The target was a DUF1871 domain-containing protein from Eubacteriales.

Target sequence: MDDRYFRIVDRCLLDWDVMQLFPGAPQDEYEAEAYAIAARLPDCRCESDVQQCLYEVFAAAFGELAPERDACKKTAERIWAEIKA

Starting nanobody, numbered sequentially along the chain: QVQLVESGGGLVQAGGSLRLSCTASGYGLGFAIFAWYRQAPGKERELVAAIAQRGLTKYADSVKGRFTISRDNTKNTVSLQMDSLKPEDTAVYYCNAMIRPRRGGPRESFWGQGTQVTVSS

Predicted complex (target, then binder):
């Protein structure tokens, strides 16, 4: 597991809080999603790949309630930028 | 364990209104995503509305502008105000809570037993 990728993704998901679970949720609420995304990041070649990864991981976790693919774009850009830094 | 009890269903004439209520008890309710689903005879269960802790809402296209979901976190109650009801809204309505009941585990859905809504023409 790439610990740097996990830390970047987890922070981005917490800042995004797309499902609006905070402040009620514990700080580790998105960790499962962050681990799943981080595990796929080595296979991502562009921002669009990260966007698709976010979309798919949240769809698996939240089903019909998950965000649309377009809603994932801004966070995908942030993740990609932080990974490349 | 999460338990959900629906109430407020009944028979109403087209154009009328009903308010469904769901009282929840158990762990994790402060960060649960609550939803109402419905199932008409011979049809699959479908999402009607959902509400997150901070008030983000999602509605099925067929009910937008007519139905309003709300939650009262102090009473652990989720409500569905249904206005301008149509015969096609006739269904059993189910309250749903989606939470992660164990740290690190999968998210799970918990369901009430349902309340019948019948809209006559």
């Amino acid at each position: 597991m790439d610990d740097r990728y996990f830390r970047i993704v987890d922070r981005c998901l917490l800042d995004w809080d797309v499902m609006q679970l905070f402040p009620g949720a514990p700080q580790d609420e998105y960790e499962a999603e962050a681990y799943a995304i981080a595990a796929r990041l080595p296979d991502c070649r562009c921002e669009s790949d990260v966007q698709q990864c976010l979309y798919e991981v949240f769809a698996a976790a939240f089903g019909e309630l998950a965000p649309e693919r377009d809603a994932c774009k801004k966070t995908a850009e942030r993740i990609w930028a932080e990974i490349k830094a | 364990q999460v338990q959900l009890v629906e109430s407020g269903g009944g028979l109403v004439q087209a154009g009328g209104s009903l308010r469904l209520s769901c009282t929840a008890s158990g762990y994790g309710l402060g960060f649960a995503i609550f939803a109402w689903y419905r199932q008409a005879p011979g049809k699959e269960r479908e999402l009607v509305a959902a509400i997150a802790q901070r008030g983000l809402t999602k509605y099925a296209d067929s009910v937008k502008g007519r139905f309003t979901i709300s939650r009262d976190n102090t009473k652990n109650t989720v409500s569905l105000q249904m206005d301008s009801l149509k015969p096609e809204d006739t269904a059993v309505y189910y309250c749903n809570a989606m939470i992660r009941p164990r740290r690190g585990g999968p998210r799970e859905s918990f369901w009430g037993q349902g309340t019948q809504v019948t809209v006559s023409s």

All structures and binding effects reported here were computed, not measured.

## Variant 1: A52Y

In the binder's CDR2, A52 rested against target Q20. With A52Y applied, binding was predicted to persist about unchanged. The tyrosine touched target M19 and Q20 and hydrogen-bonded to the backbone of target L65, but binder Q53 lost its backbone-to-backbone bond with target Q20. Gains and losses may have cancelled, and the starting sequence remained the working design.

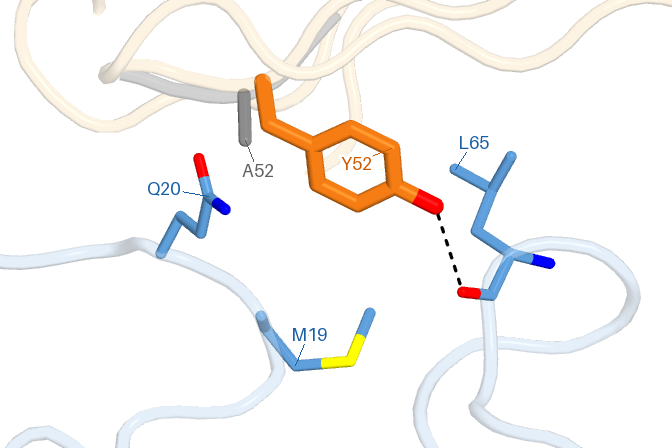
A52Y with target M19, Q20 and L65, showing the old side chain in gray, the new one in orange and target residues in blue. Throughout, dashed lines are the polar contacts of just the one model drawn; a bond that most other predictions lack is treated as absent in the text.

## Variant 2: G30N and A52E

Binder G30, in CDR1, grazed target G24, while A52 lay against target Q20. The variant seemed, in prediction, to bind far less strongly than the working design. No reliable pose emerged. A glutamate may be unwelcome near this acidic target, though the swaps were not separated here.

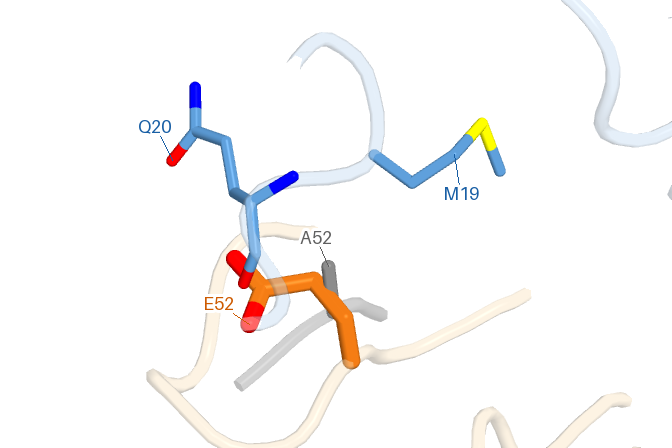
A52E with target M19 and Q20.

## Variant 3: L56T and R100T

In CDR2, L56 touched target Q20 and bonded to it through its own backbone. In CDR3, R100 formed salt bridges with target E29 and E33 and a hydrogen bond to the E29 backbone. The change to two threonines was predicted to hurt binding. The complex could not be placed with confidence, so lost charge pairing was only a plausible cause.

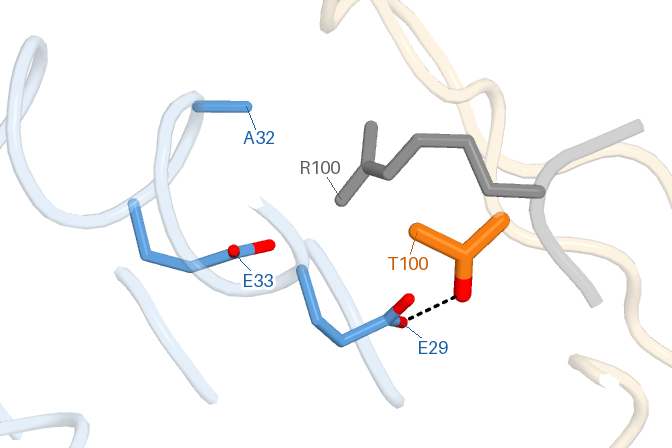
R100T with target E29, A32 and E33.

## Variant 4: F31L and G55K

The ring of CDR1 residue F31 lay across target G24, A25, P26 and E29, and G55 in CDR2 just brushed target Q20. With F31L and G55K applied, binding was expected to weaken. The pose was uncertain. Leucine may have covered the target loop less well, or lysine may have strained a turn suited to glycine.

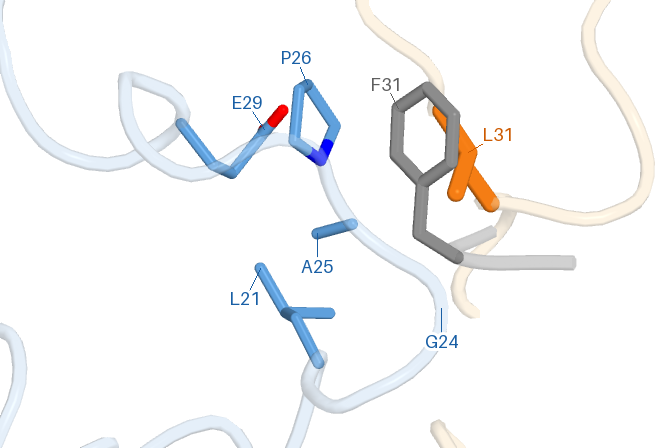
F31L with target L21, G24, A25, P26 and E29.

## Variant 5: I33V and A52I

In CDR1, I33 sat on a hydrophobic patch of target M19, L21, F62 and L65, while binder A52 touched target Q20. As modelled, the variant appeared to bind about as strongly as the working design, and it was not kept.

The pose shifted. V33 reached only target F62 and L65, I52 met those two and L21, and binder R54 lost its salt bridge to target D17. The larger residue at 52 may have made up for the smaller one at 33.

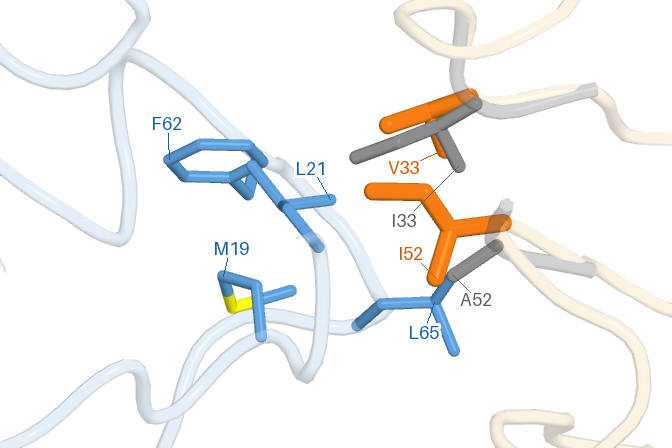
I33V and A52I with target M19, L21, F62 and L65, the old binder superimposed on the new pose.

## Variant 6: A50N and R103N

A50, in CDR2, made only glancing contact with target L65. R103, in CDR3, lay against target D28 and formed a salt bridge with it. The change to two asparagines hurt predicted binding. No dependable pose was found. A polar amide beside the target leucine and the removal of a charge pair were both possible costs.

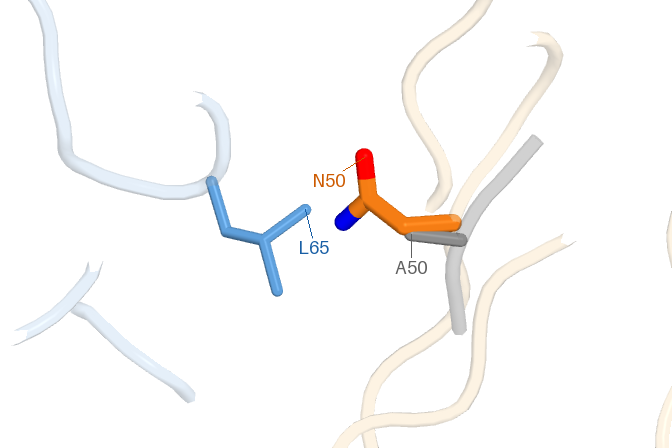
A50N with target L65.

## Variant 7: M98L

In CDR3, M98 leaned on target F62 and L65. The M98L change was computed to be neutral for binding. Leucine kept both contacts, suggesting that either hydrophobic side chain could serve this patch. The working design retained methionine.

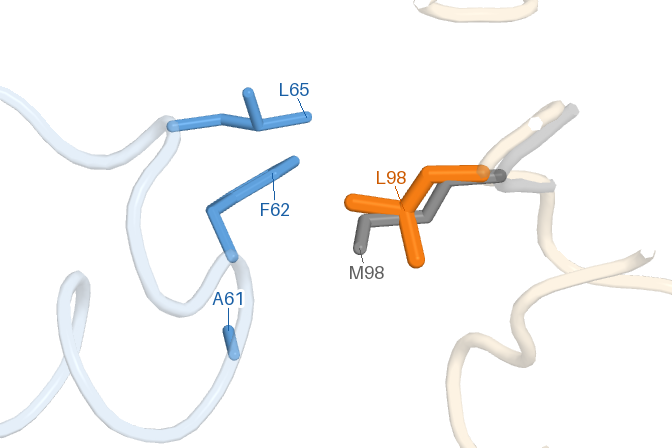
M98L with target A61, F62 and L65.

## Variant 8: R54S and R100V

R54, in CDR2, paired with target D17, touched Q20 and F22, and hydrogen-bonded to the F22 backbone. Binder R100 paired with target E29 and E33. With R54S and R100V applied, binding was predicted to weaken. There was no trustworthy pose to inspect. Removing arginines that faced acidic residues probably mattered, but neither swap could be singled out.

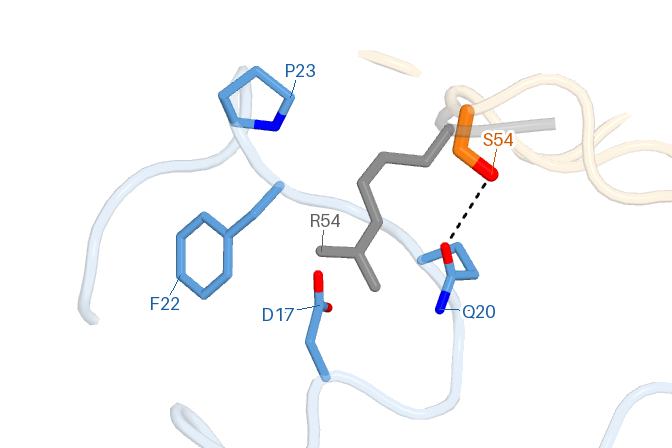
R54S with target D17, Q20, F22 and P23.

## Variant 9: F31W and I33L

Binder F31 covered target G24, A25, P26 and E29, and I33 contacted target M19, L21, F62 and L65. In the prediction, this variant seemed to bind more strongly than the working design, and it took that design's place.

W31 kept target G24 through P26 and traded E29 for L21, while L33 kept the isoleucine's partners. Binder Q53 now hydrogen-bonded to the backbone of target Q20 and L21, although R100 lost its salt bridge to target E33. The broader indole may have covered the loop better, or leucine's different branching may have suited the patch.

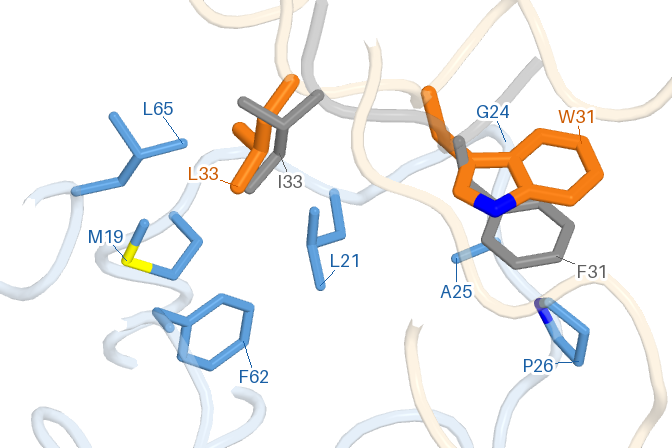
F31W and I33L with target M19, L21, G24, A25, P26, F62 and L65.

## Variant 10: R107Y

In CDR3, R107 formed salt bridges with target E29 and E33, bonded to the E29 backbone and touched F62. With R107Y applied, binding was expected to strengthen, and the swap joined the working design.

The tyrosine lay against target L21, E29 and F62 and hydrogen-bonded to E29. Binder framework residue Y37 gained a hydrogen bond to target E64, while binder L33 lost touch with target L21. Tyrosine probably suited this border between hydrophobic and acidic surface, offering a ring to one and a hydroxyl to the other.

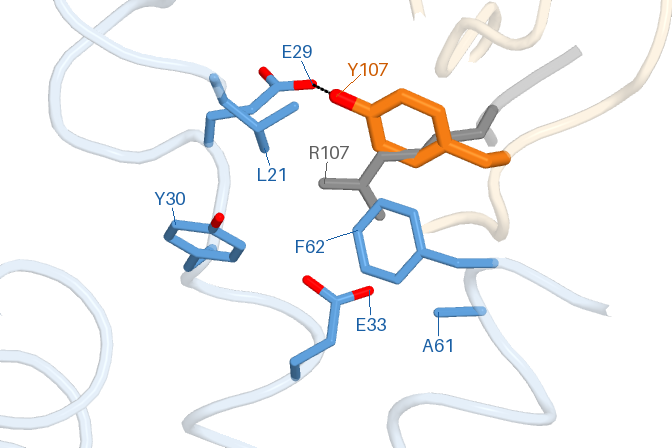
R107Y with target L21, E29, Y30, E33, A61 and F62.

## Variant 11: W31Y and G104F

Binder W31 spanned target L21, G24, A25 and P26, and G104 in CDR3 skimmed target A32. The combined change was predicted to hurt binding. Y31 kept the tryptophan's partners and added target E29, F104 touched target E31, and binder L33 lost target M19. The added contacts apparently did not offset what was given up.

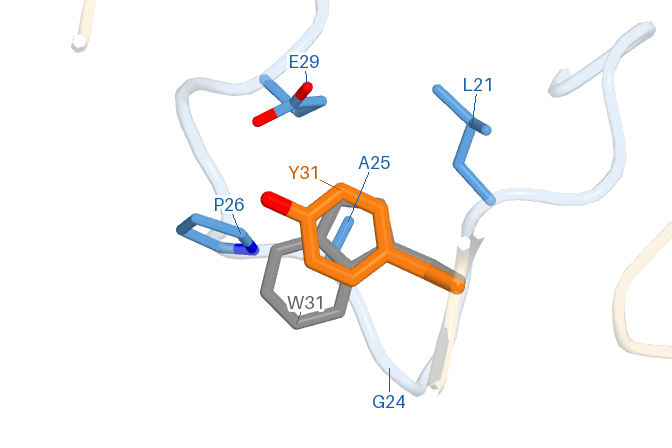
W31Y with target L21, G24, A25, P26 and E29.

## Variant 12: W31Y

Binder W31, on target L21 and G24 through P26, was now swapped alone. With W31Y applied, computed binding weakened. Tyrosine again reached those residues and target E29, while binder Y37 lost its bond to target E64. This swap was therefore costly by itself, perhaps because the smaller, more polar ring covered the loop less fully.

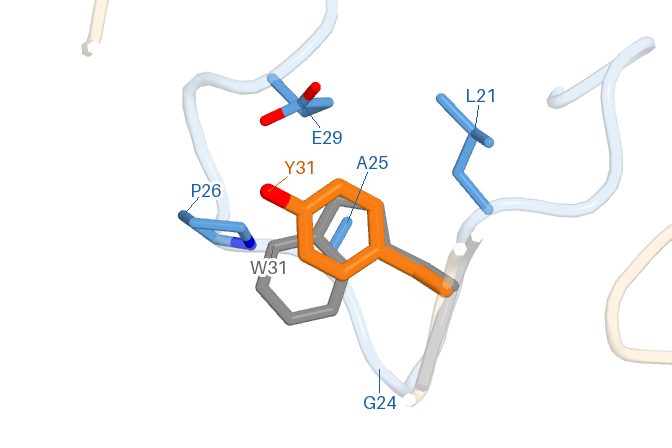
W31Y beside target L21, G24, A25, P26 and E29.

## Variant 13: W31Y and I99L

Binder W31 lay on the same target loop, whereas I99 in CDR3 had no lasting target contact. The modelled variant appeared to bind far less strongly than the working design. Y31 kept the loop contacts and L99 stayed off the target, but binder M98 lost target L65. Since the drop exceeded that of W31Y alone, I99 may have helped hold CDR3 in shape.

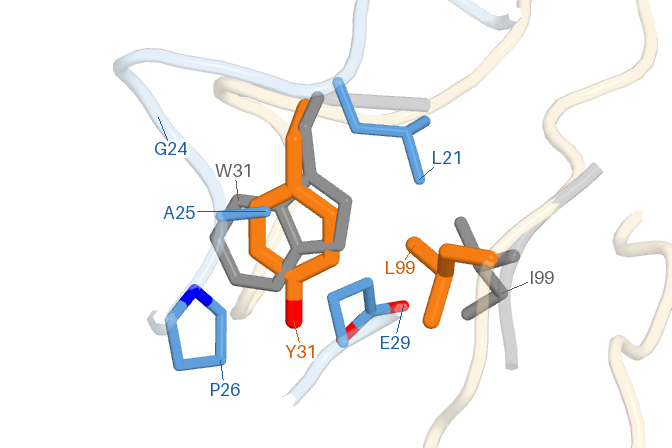
W31Y and I99L with target L21, G24, A25, P26 and E29.

## Variant 14: G104F

Binder G104 only grazed target A32. On its own, the G104F change was predicted to be neutral for binding, and it was not carried forward. The ring reached target E31, A32 and Y35, so extra contact on this helix seemed to add little. The result also pointed to W31Y as the main cost in variant 11.

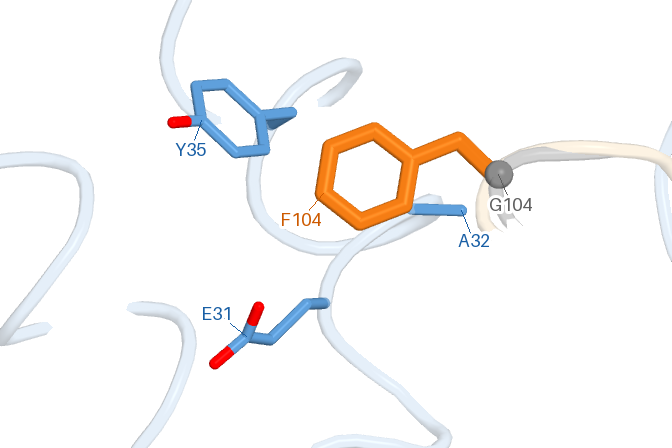
G104F with target E31, A32 and Y35.

## Variant 15: G55L and Y107S

In the working design, the backbone of G55 hydrogen-bonded to target Q20, and Y107 engaged target L21, E29 and F62. With G55L and Y107S applied, binding was expected to weaken sharply. No reliable pose was obtained. Serine probably could not replace the ring, and leucine may have distorted the CDR2 turn.

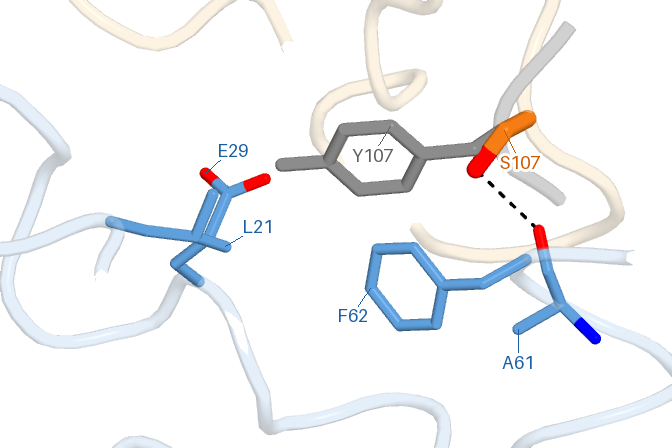
Y107S with target L21, E29, A61 and F62.

## Variant 16: L33F and R54F

Binder L33 sat on target M19, F62 and L65, while R54 paired with target D17 and bonded to Q20 and F22. The variant seemed, by computation, to bind far less strongly than the working design.

F33 added target L21, and F54 lay on target F22 and P23 without the arginine's polar bonds. Binder W31, L47 and A52 lost target L21, L65 and Q20, respectively. Either crowding at 33 or the missing salt bridge could have contributed.

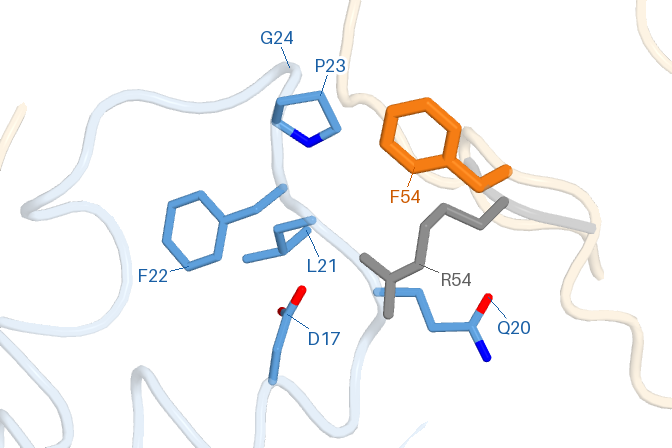
R54F with target D17, Q20, L21, F22, P23 and G24.

## Variant 17: L33F

Binder L33, on target M19, F62 and L65, was next swapped alone. The L33F change hurt predicted binding severely. Phenylalanine again added target L21, and binder W31, L47 and A52 lost the same contacts as before. The ring was probably too bulky and propped its neighbours away from the target. Because L33F sufficed for a large loss, the effect of R54F remained unknown.

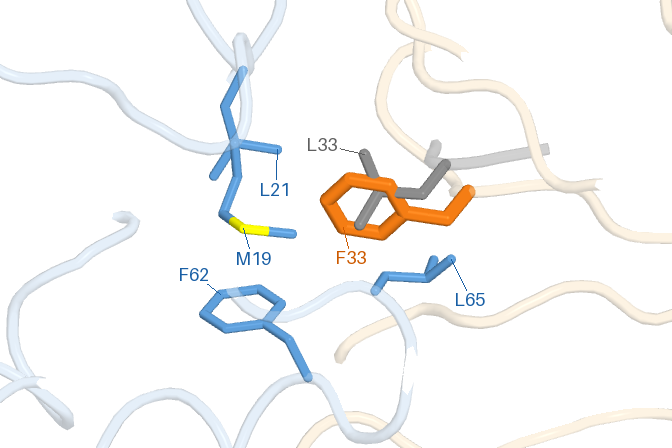
L33F with target M19, L21, F62 and L65.

## Variant 18: L29I and G30N

Neither L29 nor G30, both in CDR1, had a steady target contact in the working design. With L29I and G30N applied, binding was predicted to strengthen greatly, and both swaps were kept.

The new residues also stayed off the target, so contacts did not explain the gain. They may have steadied the loop that presents W31 and L33, but neither could be credited alone. G30N had also appeared in variant 2, which made A52E the likelier cause of that loss.

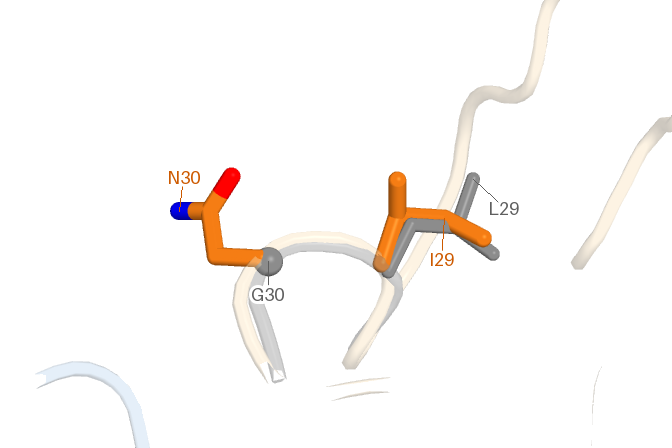
L29I and G30N, with no target residue near enough to draw.

## Variant 19: W31V

Binder W31 rested on target L21, G24, A25 and P26. As modelled, the W31V variant appeared to bind far less strongly than the working design. Valine made no steady target contact, and binder Q53 lost its hydrogen bonds to the backbone of target Q20, L21 and G24. A short, branched side chain probably could not reach the loop, so tryptophan stayed.

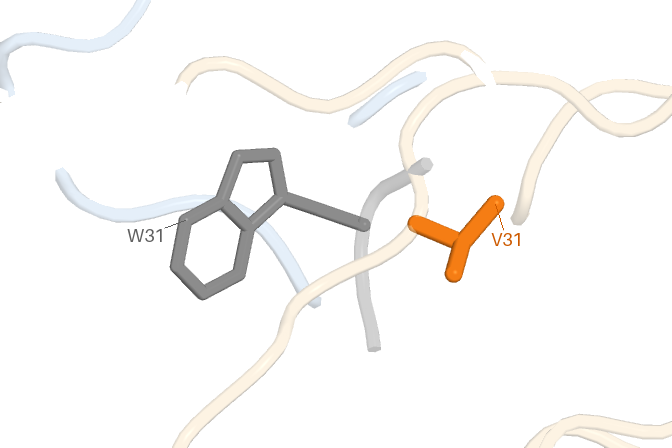
W31V with the old binder superimposed on the new pose and no target residue near enough to draw.

## The final design

The best design was variant 18, carrying L29I, G30N, F31W, I33L and R107Y. It was predicted to bind far more strongly than the starting nanobody, and its interface was modelled with confidence.

Final sequence: QVQLVESGGGLVQAGGSLRLSCTASGYGINWALFAWYRQAPGKERELVAAIAQRGLTKYADSVKGRFTISRDNTKNTVSLQMDSLKPEDTAVYYCNAMIRPRRGGPYESFWGQGTQVTVSS

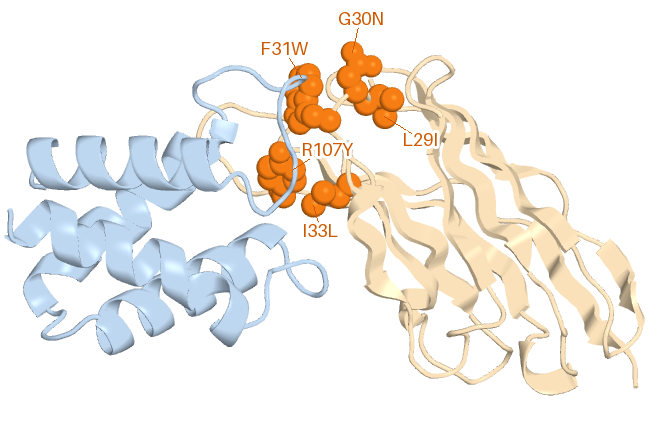
The final complex, with the target in pale blue, the binder in pale orange and side chains that differ from the start as orange spheres.

## What the predictions favored

The predictions favored a broad aromatic side chain at binder position 31, over target L21 and G24 through P26. Tryptophan did better than tyrosine and far better than valine. The hydrophobic patch around target F62 and L65 suited medium, nonaromatic side chains, with leucine at binder 33 and methionine or leucine at 98, supported by binder L47 and A50. At binder 107, where that patch met target E29, tyrosine was preferred to arginine.

Around this core, the favored design kept arginines facing acidic residues: R54 at target D17, R100 at target E29 and E33, and R103 at target D28 and E31. Every variant lacking one of these had weaker predicted binding, though each also carried a second swap. Binder Q53 through L56 held the target loop around Q20 with hydrogen bonds, and both paired swaps that replaced G55 fared poorly. Binder Y37 and K58 bonded to target E64. Away from direct contact, the predictions strongly favored binder I29 and N30 together and supported keeping I99.

The swaps to avoid were a smaller side chain at binder 31, phenylalanine at 33 and, less certainly, an acid at 52 or serine at 107. Added bulk at binder 52 or 104 made new contacts without improving predicted binding.